Researcher: How does an antibody grip a surface where exposed aromatic rings and a methionine lie among charged, mostly acidic side chains? It has to cover the oily groups without stranding their charged neighbours away from water. The target is a phage head closure protein from Bacillota.

Target sequence: MTTSLDDVIKLLKLQKSKNEIGDTVEIPIPREVFAKKKSIRQSEFYQSQSSGLKPEIAFDIWEMDYENETQLEYENKTFKIIRTYSRNDEMLELICEGMSVNG

Starting antibody Fv: VH: EVKLVESGGDLVKPGGSLKLSCAASGFTFSDYALSWVRQTPDKRLEWVATILRSSSSTYYPDSVKGRFTISRDNAKNTLYLQIDSLKSEDTAIYFCARLDPDLILDYWGQGTSVTVSS VL: DIVMTQSPATLSVTPGDRVSLSCRASQTVSTSVHWYQQKSHESPRLLIKFASELESGIPSRFSGSGSGSDFTLSINSVEPEDVGVYYCQNRKSLHVTFGGGTKLEIK

Computed backbone of the complex, before any changes:
Amino acid sequence: MTTSLDDVIKLLKLQKSKNEIGDTVEIPIPREVFAKKKSIRQSEFYQSQSSGLKPEIAFDIWEMDYENETQLEYENKTFKIIRTYSRNDEMLELICEGMSVNG
Amino acid sequence: EVKLVESGGDLVKPGGSLKLSCAASGFTFSDYALSWVRQTPDKRLEWVATILRSSSSTYYPDSVKGRFTISRDNAKNTLYLQIDSLKSEDTAIYFCARLDPDLILDYWGQGTSVTVSS
Amino acid sequence: DIVMTQSPATLSVTPGDRVSLSCRASQTVSTSVHWYQQKSHESPRLLIKFASELESGIPSRFSGSGSGSDFTLSINSVEPEDVGVYYCQNRKSLHVTFGGGTKLEIK
């Protein structure tokens, strides 16, 4: 079975900036990468819950395309990357939990 | 045997439009992503479009974005490239190429020639 | 975008020579470099995937090495049929870039 990266996600690099009252805020800078969407494994679900986390979705990407981003966007929803696993020397699995929309 | 055959290249004037076709055989067309890559007269290779297995997932470099449209008809095993607002720098041999599961261009067609001149 | 720089631009050799073709990426790209051969009046042909993995049907005299930003395609005993242009290629994110090519010719 060949694994095909047949989808796209936006990895979000957070850059520091100032808002109109001088507070430091983080602005997401998107970069699109090829990905394969995956369901969360049952073992990962239980392991994450023991740490108070709720994984919702996973993605396989090329490890070379990952630049240590902490968030990604998929189908207009933002996810926090809570864990990464190297699947082999070339592939990385991103374990993601959903984020509430906060203005 | 994997085969890709491009057609539709022509001599056109700047500002014109052209639609290229790529007929595929020897593999299950709908299982593969495909790309167009052009070779300019100086022999440089330039990627110009990719379409994933989903016909709505299309990608282009900035140099052609907005002017080039890649599409596919899986029922006809055919890939297309619509080229609008043609410029002299679009003069090239246009290759159709298949992407393997690792997104590597494993089979290329023989190319179709596009010449843009006044 | 990543710039792929190939050297030399032209390499003139005698059959039987061992040759090496260089490809340098403007950023580190791990092993995400692939090599193609284009003979005169032909389309490109995939030779090597991921810096060192020889594609099925490619003669064993071809090999590749490198990781990071410096990559080499080697032909351990050049044959007359090896004349052509050799391109390295990288993909980062959704973007594909090719090197400018190295022309291999026989003296």

Modeller: The structures and binding outcomes here are all computer predictions, not measurements. Numbering runs sequentially along each chain. Antibody residues are marked VH or VL, and unmarked ones belong to the target.

Researcher: Take VH tyrosine 59 to aspartate, VL threonine 31 to valine and VL arginine 91 to lysine together. The tyrosine lies against target Val8 and Phe34, the threonine grazes Glu90, and the arginine contacts Phe34 and Trp62 while pairing with Asp65.

Modeller: Computed binding goes down sharply, and no reliable pose emerges. Removing both a ring and a flat guanidinium from beside Phe34 may be responsible, but the changes cannot be separated.

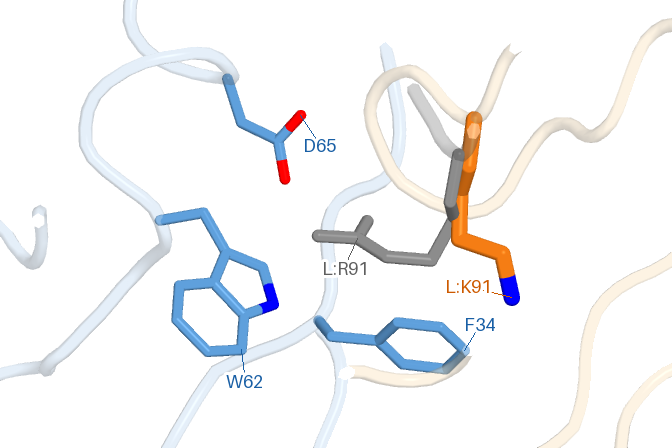
VL arginine 91 to lysine near target Phe34, Trp62 and Asp65, with the old side chain gray, the new one orange and target residues blue. These views use one predicted model apiece and draw its polar contacts as dashes; the description keeps to bonds found in a majority of the models.

Researcher: What about VL leucine 94 to tryptophan? This CDR-L3 leucine rests on the target strand at Glu32, Val33 and Phe34.

Modeller: That alone sends computed binding far down, leaving the complex without a dependable arrangement. The rigid indole is probably too bulky to fit against the strand.

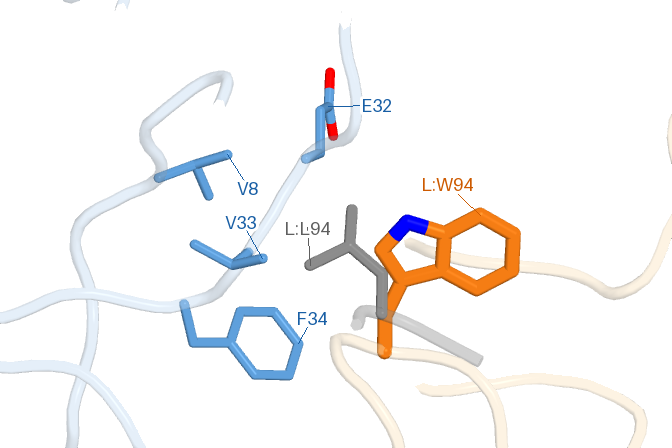
VL leucine 94 to tryptophan beside target Val8, Glu32, Val33 and Phe34.

Researcher: And VH aspartate 102 to tyrosine, in CDR-H3, where the aspartate touches target Trp62?

Modeller: Computed binding holds level, so the parent sequence, our best so far, remains the starting one. The tyrosine meets Asp89 and Met91 instead, apparently an even trade.

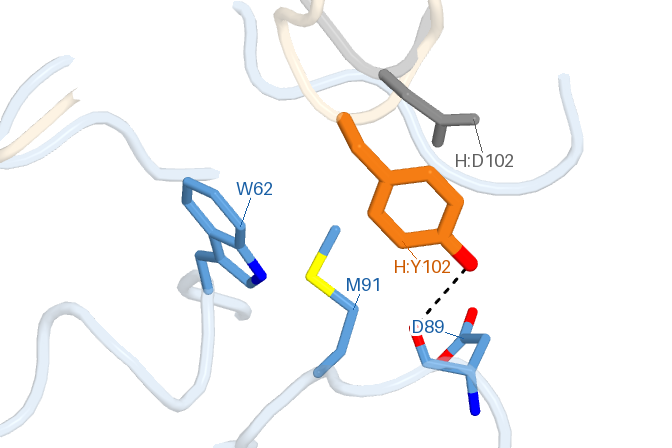
VH aspartate 102 to tyrosine with target Trp62, Asp89 and Met91.

Researcher: Consider VL lysine 92 to arginine. The lysine lies along target Met64, hydrogen-bonds to its backbone and forms a salt bridge with Glu67, close to the similarly charged Arg31.

Modeller: Computed binding goes down. Arginine keeps the salt bridge and stays near Arg31, but loses both interactions with Met64. Lysine's shape seems to matter beyond its charge.

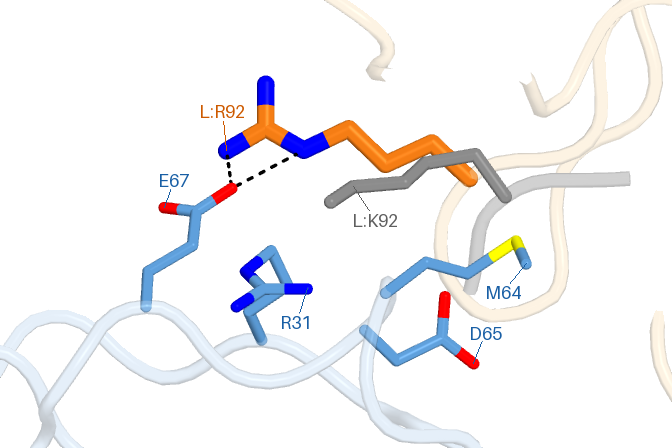
VL lysine 92 to arginine among target Arg31, Met64, Asp65 and Glu67.

Researcher: Another mutant combines VL valine 29 to alanine, phenylalanine 50 to valine and leucine 94 to aspartate. Originally, the first touches target Met64, the second Trp62 and Glu90, and the third Glu32 through Phe34.

Modeller: Computed binding drops steeply, with no trustworthy pose. Three hydrophobic contacts are trimmed or replaced, and a carboxylate would sit near Glu32. Any of these could contribute.

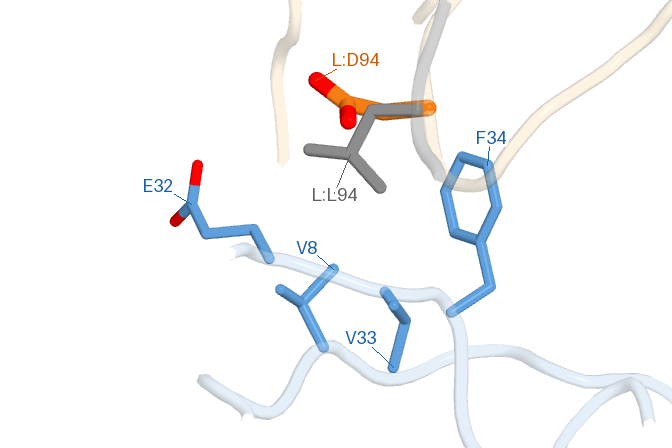
VL leucine 94 to aspartate, overlaid on the parent pose beside target Val8 and Glu32 through Phe34.

Researcher: What happens with VH arginine 53 to valine? That CDR-H2 arginine forms a salt bridge with target Asp6 but also sits near Lys36.

Modeller: There is little difference in computed binding. Valine makes no lasting contact, so perhaps the lost attraction and the relieved repulsion cancel.

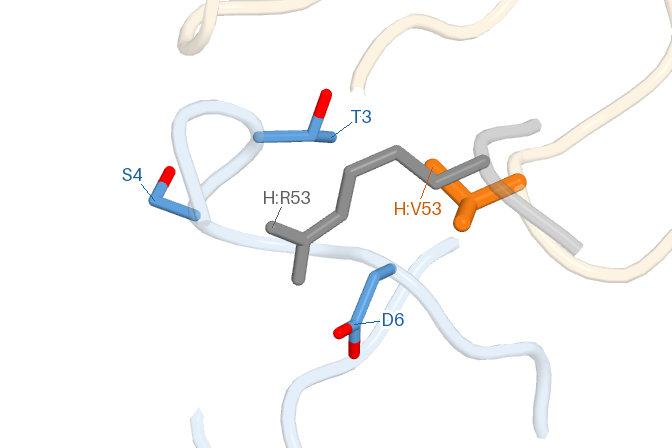
VH arginine 53 to valine near target Thr3, Ser4 and Asp6.

Researcher: And VL valine 29 to threonine, where CDR-L1 meets target Met64?

Modeller: Computed binding stays about the same. Threonine does not hold that contact, and VL Ser93 loses its hydrogen bond to Arg31, suggesting that neither interaction contributes much.

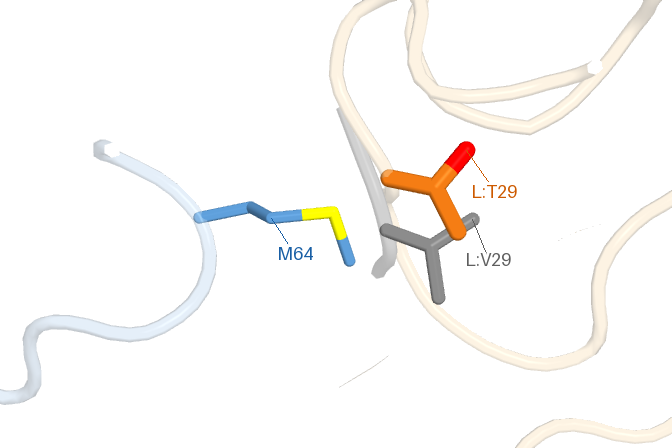
VL valine 29 to threonine beside target Met64.

Researcher: How does VH leucine 103 to phenylalanine fare? This CDR-H3 leucine leans on target Phe34.

Modeller: It leaves computed binding essentially unchanged. The ring reaches Leu5 and Trp62 as well as Phe34, but VH Pro101 leaves Thr2 and VL Phe50 leaves Trp62, which may offset the gain.

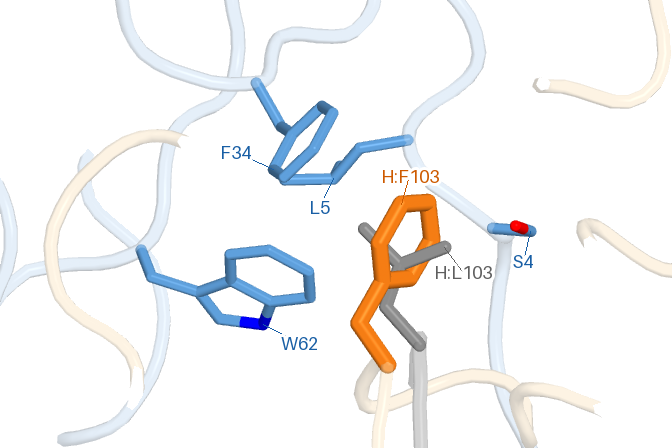
VH leucine 103 to phenylalanine with target Leu5, Phe34 and Trp62.

Researcher: What of VL threonine 31 to isoleucine? The threonine only brushes target Glu90.

Modeller: Computed binding hardly moves. Isoleucine also just skims Glu90, so its extra hydrocarbon apparently finds little to cover.

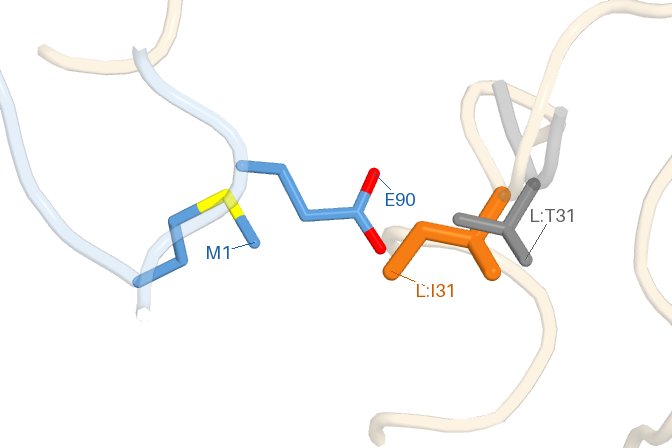
VL threonine 31 to isoleucine near target Met1 and Glu90.

Researcher: Now pair VH aspartate 102 to leucine with VL leucine 94 to methionine. The old residues touch target Trp62 and the Glu32 to Phe34 stretch, respectively.

Modeller: Computed binding goes up, and this mutant becomes the parent sequence. VH Leu102 contacts Met1 and Trp62, while VL Met94 keeps the strand contacts and adds Val8. VH Pro101 gains a backbone hydrogen bond with Leu5, though VH Tyr59 leaves Val8. Leucine plausibly suits the indole better than a carboxylate does, and flexible methionine may fit where tryptophan could not, but neither change can claim the gain alone.

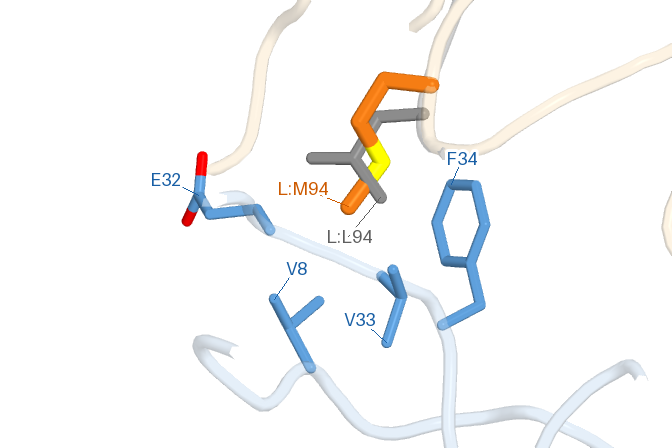
VL leucine 94 to methionine against target Val8, Glu32, Val33 and Phe34.

Researcher: From there, take VH leucine 102 to phenylalanine, VL serine 30 to aspartate and VL threonine 31 to serine. The leucine touches target Met1 and Trp62, the serine grazes Met64 and Asp89, and the threonine now hydrogen-bonds to Glu90.

Modeller: Computed binding goes down a long way, and the pose becomes uncertain. A new negative charge near Asp89 and Glu90 is one suspect, although the larger ring or the lost methyl could also matter.

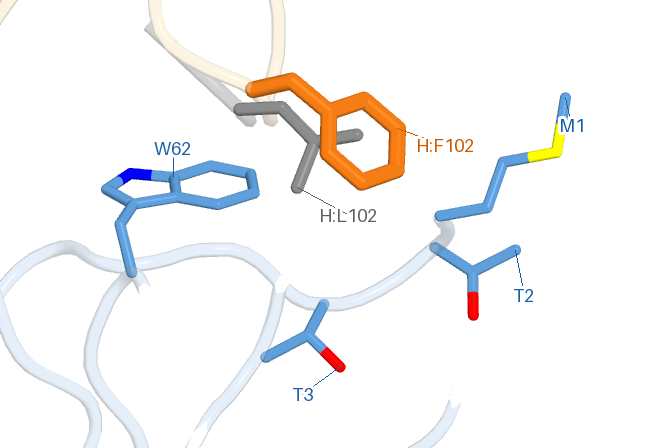
VH leucine 102 to phenylalanine near target Met1, Thr2, Thr3 and Trp62.

Researcher: What about VH leucine 103 to tyrosine? In this parent sequence the leucine contacts target Leu5 and Phe34.

Modeller: This raises computed binding, and the change is carried forward. The ring sits against Phe34 and Trp62, and the tyrosine hydrogen-bonds to the Leu5 backbone. Meanwhile VH Pro101 loses its own bond there, and VH Arg53 its salt bridge. Since phenylalanine makes no difference, the hydroxyl probably helps, though that comparison involves an earlier parent sequence.

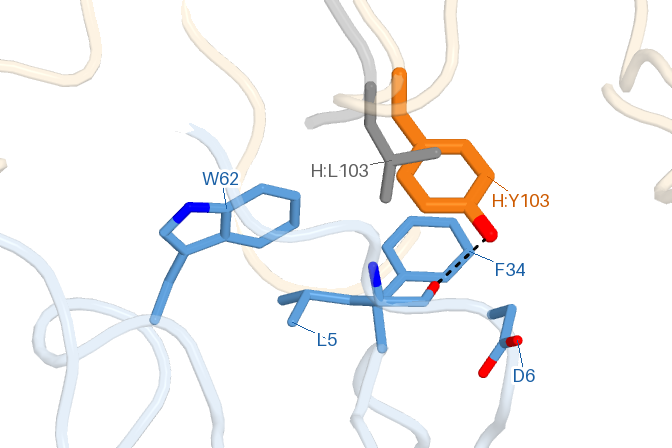
VH leucine 103 to tyrosine with target Leu5, Asp6, Phe34 and Trp62.

Researcher: In CDR-H2, combine VH leucine 52 to serine with tyrosine 59 to arginine. The leucine covers target Phe34, and the tyrosine now touches and hydrogen-bonds to Glu32.

Modeller: A large fall in computed binding follows, without a credible pose. Arginine might in principle pair with Glu32, but losing the leucine and the ring together may cost too much packing.

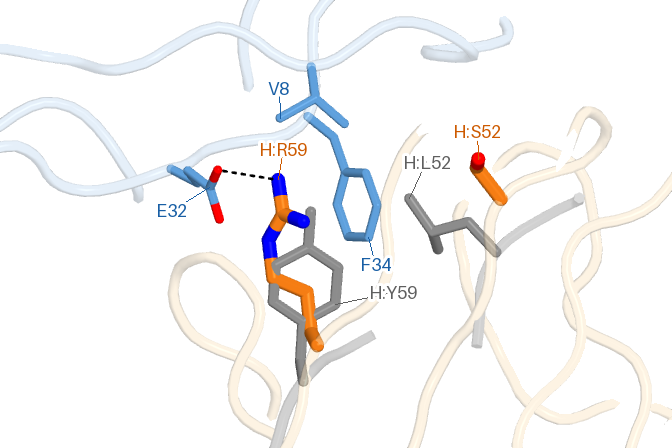
VH tyrosine 59 to arginine and leucine 52 to serine near target Val8, Glu32 and Phe34.

Researcher: Suppose VL takes serine 30 to methionine, asparagine 90 to valine and arginine 91 to leucine. The serine and asparagine brush target Met64, while the arginine contacts Phe34, Trp62 and Asp65.

Modeller: Computed binding is roughly unchanged, so the parent sequence stays. VL Met30 reaches Glu63 and Met64, VL Val90 meets Met64, and VL Leu91 keeps both aromatic contacts. The salt bridge to Asp65 is either dispensable or compensated by the added packing.

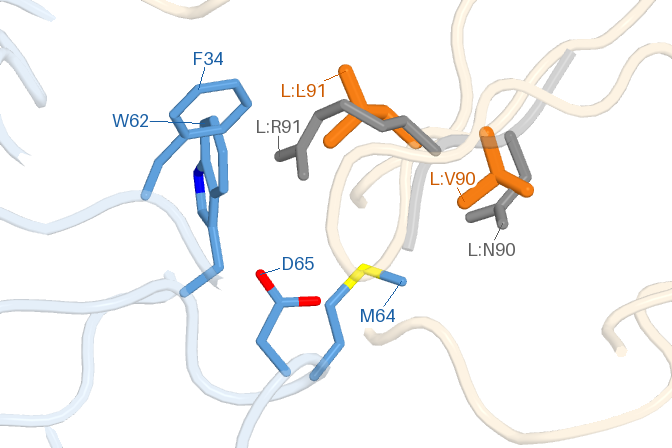
VL arginine 91 to leucine and asparagine 90 to valine with target Phe34, Trp62, Met64 and Asp65.

Researcher: And VH serine 55 to glycine, at a CDR-H2 position with no persistent target contact?

Modeller: Computed binding holds steady. Glycine makes no contact either, and although VH Tyr103 and VL Arg91 slip off Trp62, that seems to cost little.

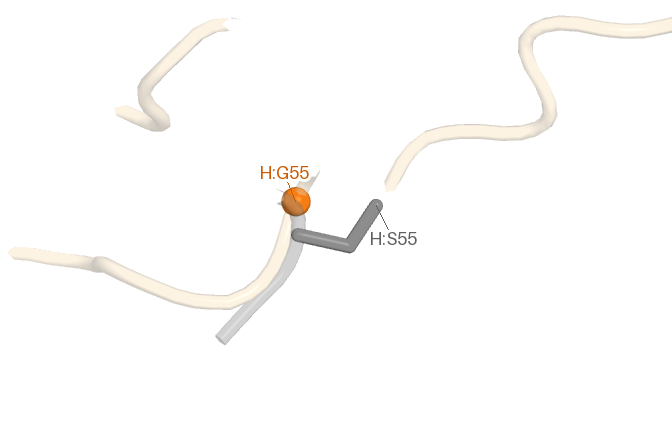
VH serine 55 to glycine, with no target residue near enough to draw.

Researcher: How about VH tyrosine 103 to tryptophan with VL serine 32 to glycine? The tyrosine bonds to the target's Leu5 backbone and touches Phe34 and Trp62, and the serine touches Met64.

Modeller: Computed binding goes down heavily, and no convincing pose remains. Tryptophan lacks the hydroxyl and may crowd the site, while glycine removes a contacting side chain and could loosen CDR-L1. Their shares are unknown.

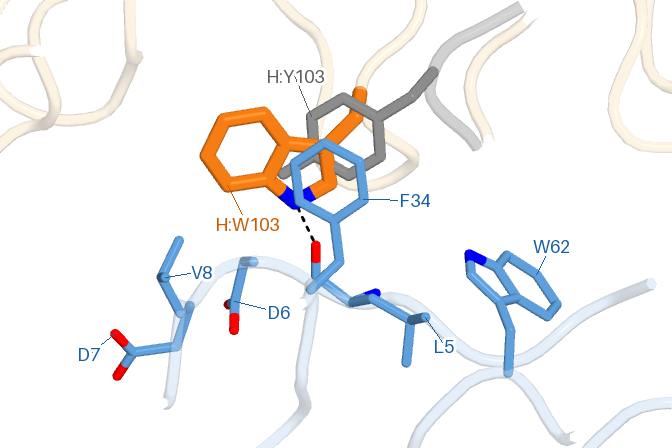
VH tyrosine 103 to tryptophan near target Leu5, Val8, Phe34 and Trp62.

Researcher: What comes of VH proline 101 to isoleucine plus VL valine 29 to histidine? The proline lightly touches target Ser4 and Leu5, and the valine rests on Met64.

Modeller: The pair takes computed binding far down. Isoleucine only grazes Ser4, histidine has no stable partner, and VH Tyr103 and VL Arg91 leave Trp62. Other mutants tolerate similar losses, so the contacts do not explain this drop. Proline may help to shape CDR-H3.

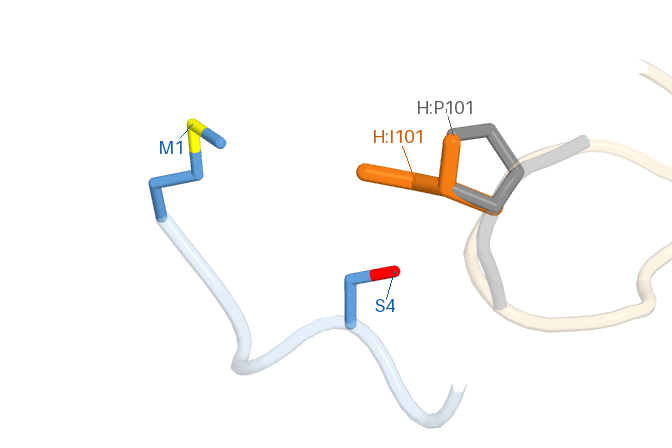
VH proline 101 to isoleucine beside target Met1 and Ser4.

Researcher: Consider VH serine 56 to isoleucine, VL serine 32 to glutamine and VL glutamate 53 to glutamine. The VH serine has no regular contact, the VL serine touches target Met64, and the CDR-L2 glutamate lies near Glu90.

Modeller: Computed binding goes up, and all three changes are kept. VL Gln32 spans Trp62 and Met64, and VL Phe50 contacts Trp62 as VH Tyr103 and VL Arg91 leave it. Neither VH Ile56 nor VL Gln53 makes a lasting contact. Broader packing and relief of the repulsion with Glu90 are both plausible causes, but neither is isolated.

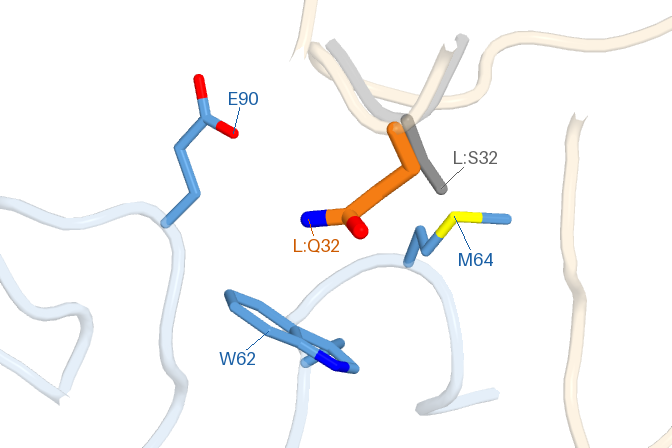
VL serine 32 to glutamine with target Trp62, Met64 and Glu90.

Researcher: Which design comes out best overall?

Modeller: That one, with computed binding far above the start. It carries VH Ile56, Leu102 and Tyr103, and VL Gln32, Gln53 and Met94.

Final Fv: VH: EVKLVESGGDLVKPGGSLKLSCAASGFTFSDYALSWVRQTPDKRLEWVATILRSSISTYYPDSVKGRFTISRDNAKNTLYLQIDSLKSEDTAIYFCARLDPLYILDYWGQGTSVTVSS VL: DIVMTQSPATLSVTPGDRVSLSCRASQTVSTQVHWYQQKSHESPRLLIKFASQLESGIPSRFSGSGSGSDFTLSINSVEPEDVGVYYCQNRKSMHVTFGGGTKLEIK

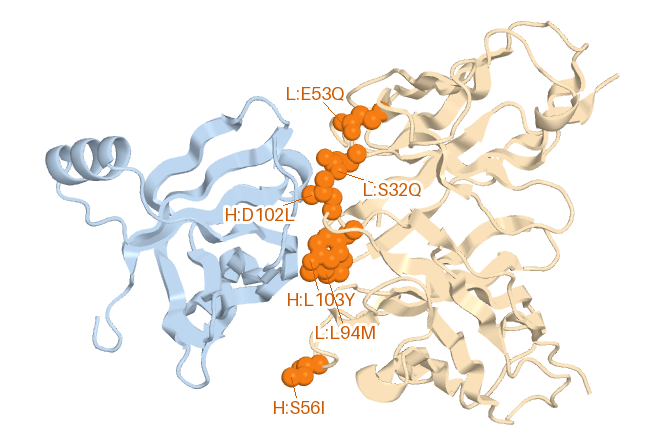
The whole final complex, with the target pale blue, the antibody pale orange and side chains that differ from the start as orange spheres.

Researcher: So what does this target want from a binder?

Modeller: The predictions favor closely fitted cover over target Phe34, Trp62 and Met64. Around Phe34, that means retaining VH Leu52 and Tyr59, a flexible hydrophobic side chain such as methionine at VL 94, and tyrosine at VH 103, which also bonds to the Leu5 backbone. Trp62 is covered by VH Leu102, VL Phe50 and VL Gln32. At VL 92, lysine is preferred to arginine and engages both Met64 and Glu67.

The salt bridges from VH 53 and VL 91 look replaceable, although VL 91 probably needs to keep its packing. The predictions argue against tryptophan at VL 94. Less certainly, because those changes come in groups, they also disfavor tryptophan at VH 103, replacing VH Pro101, shrinking the hydrophobic contacts, and placing carboxylates beside the target's acidic residues.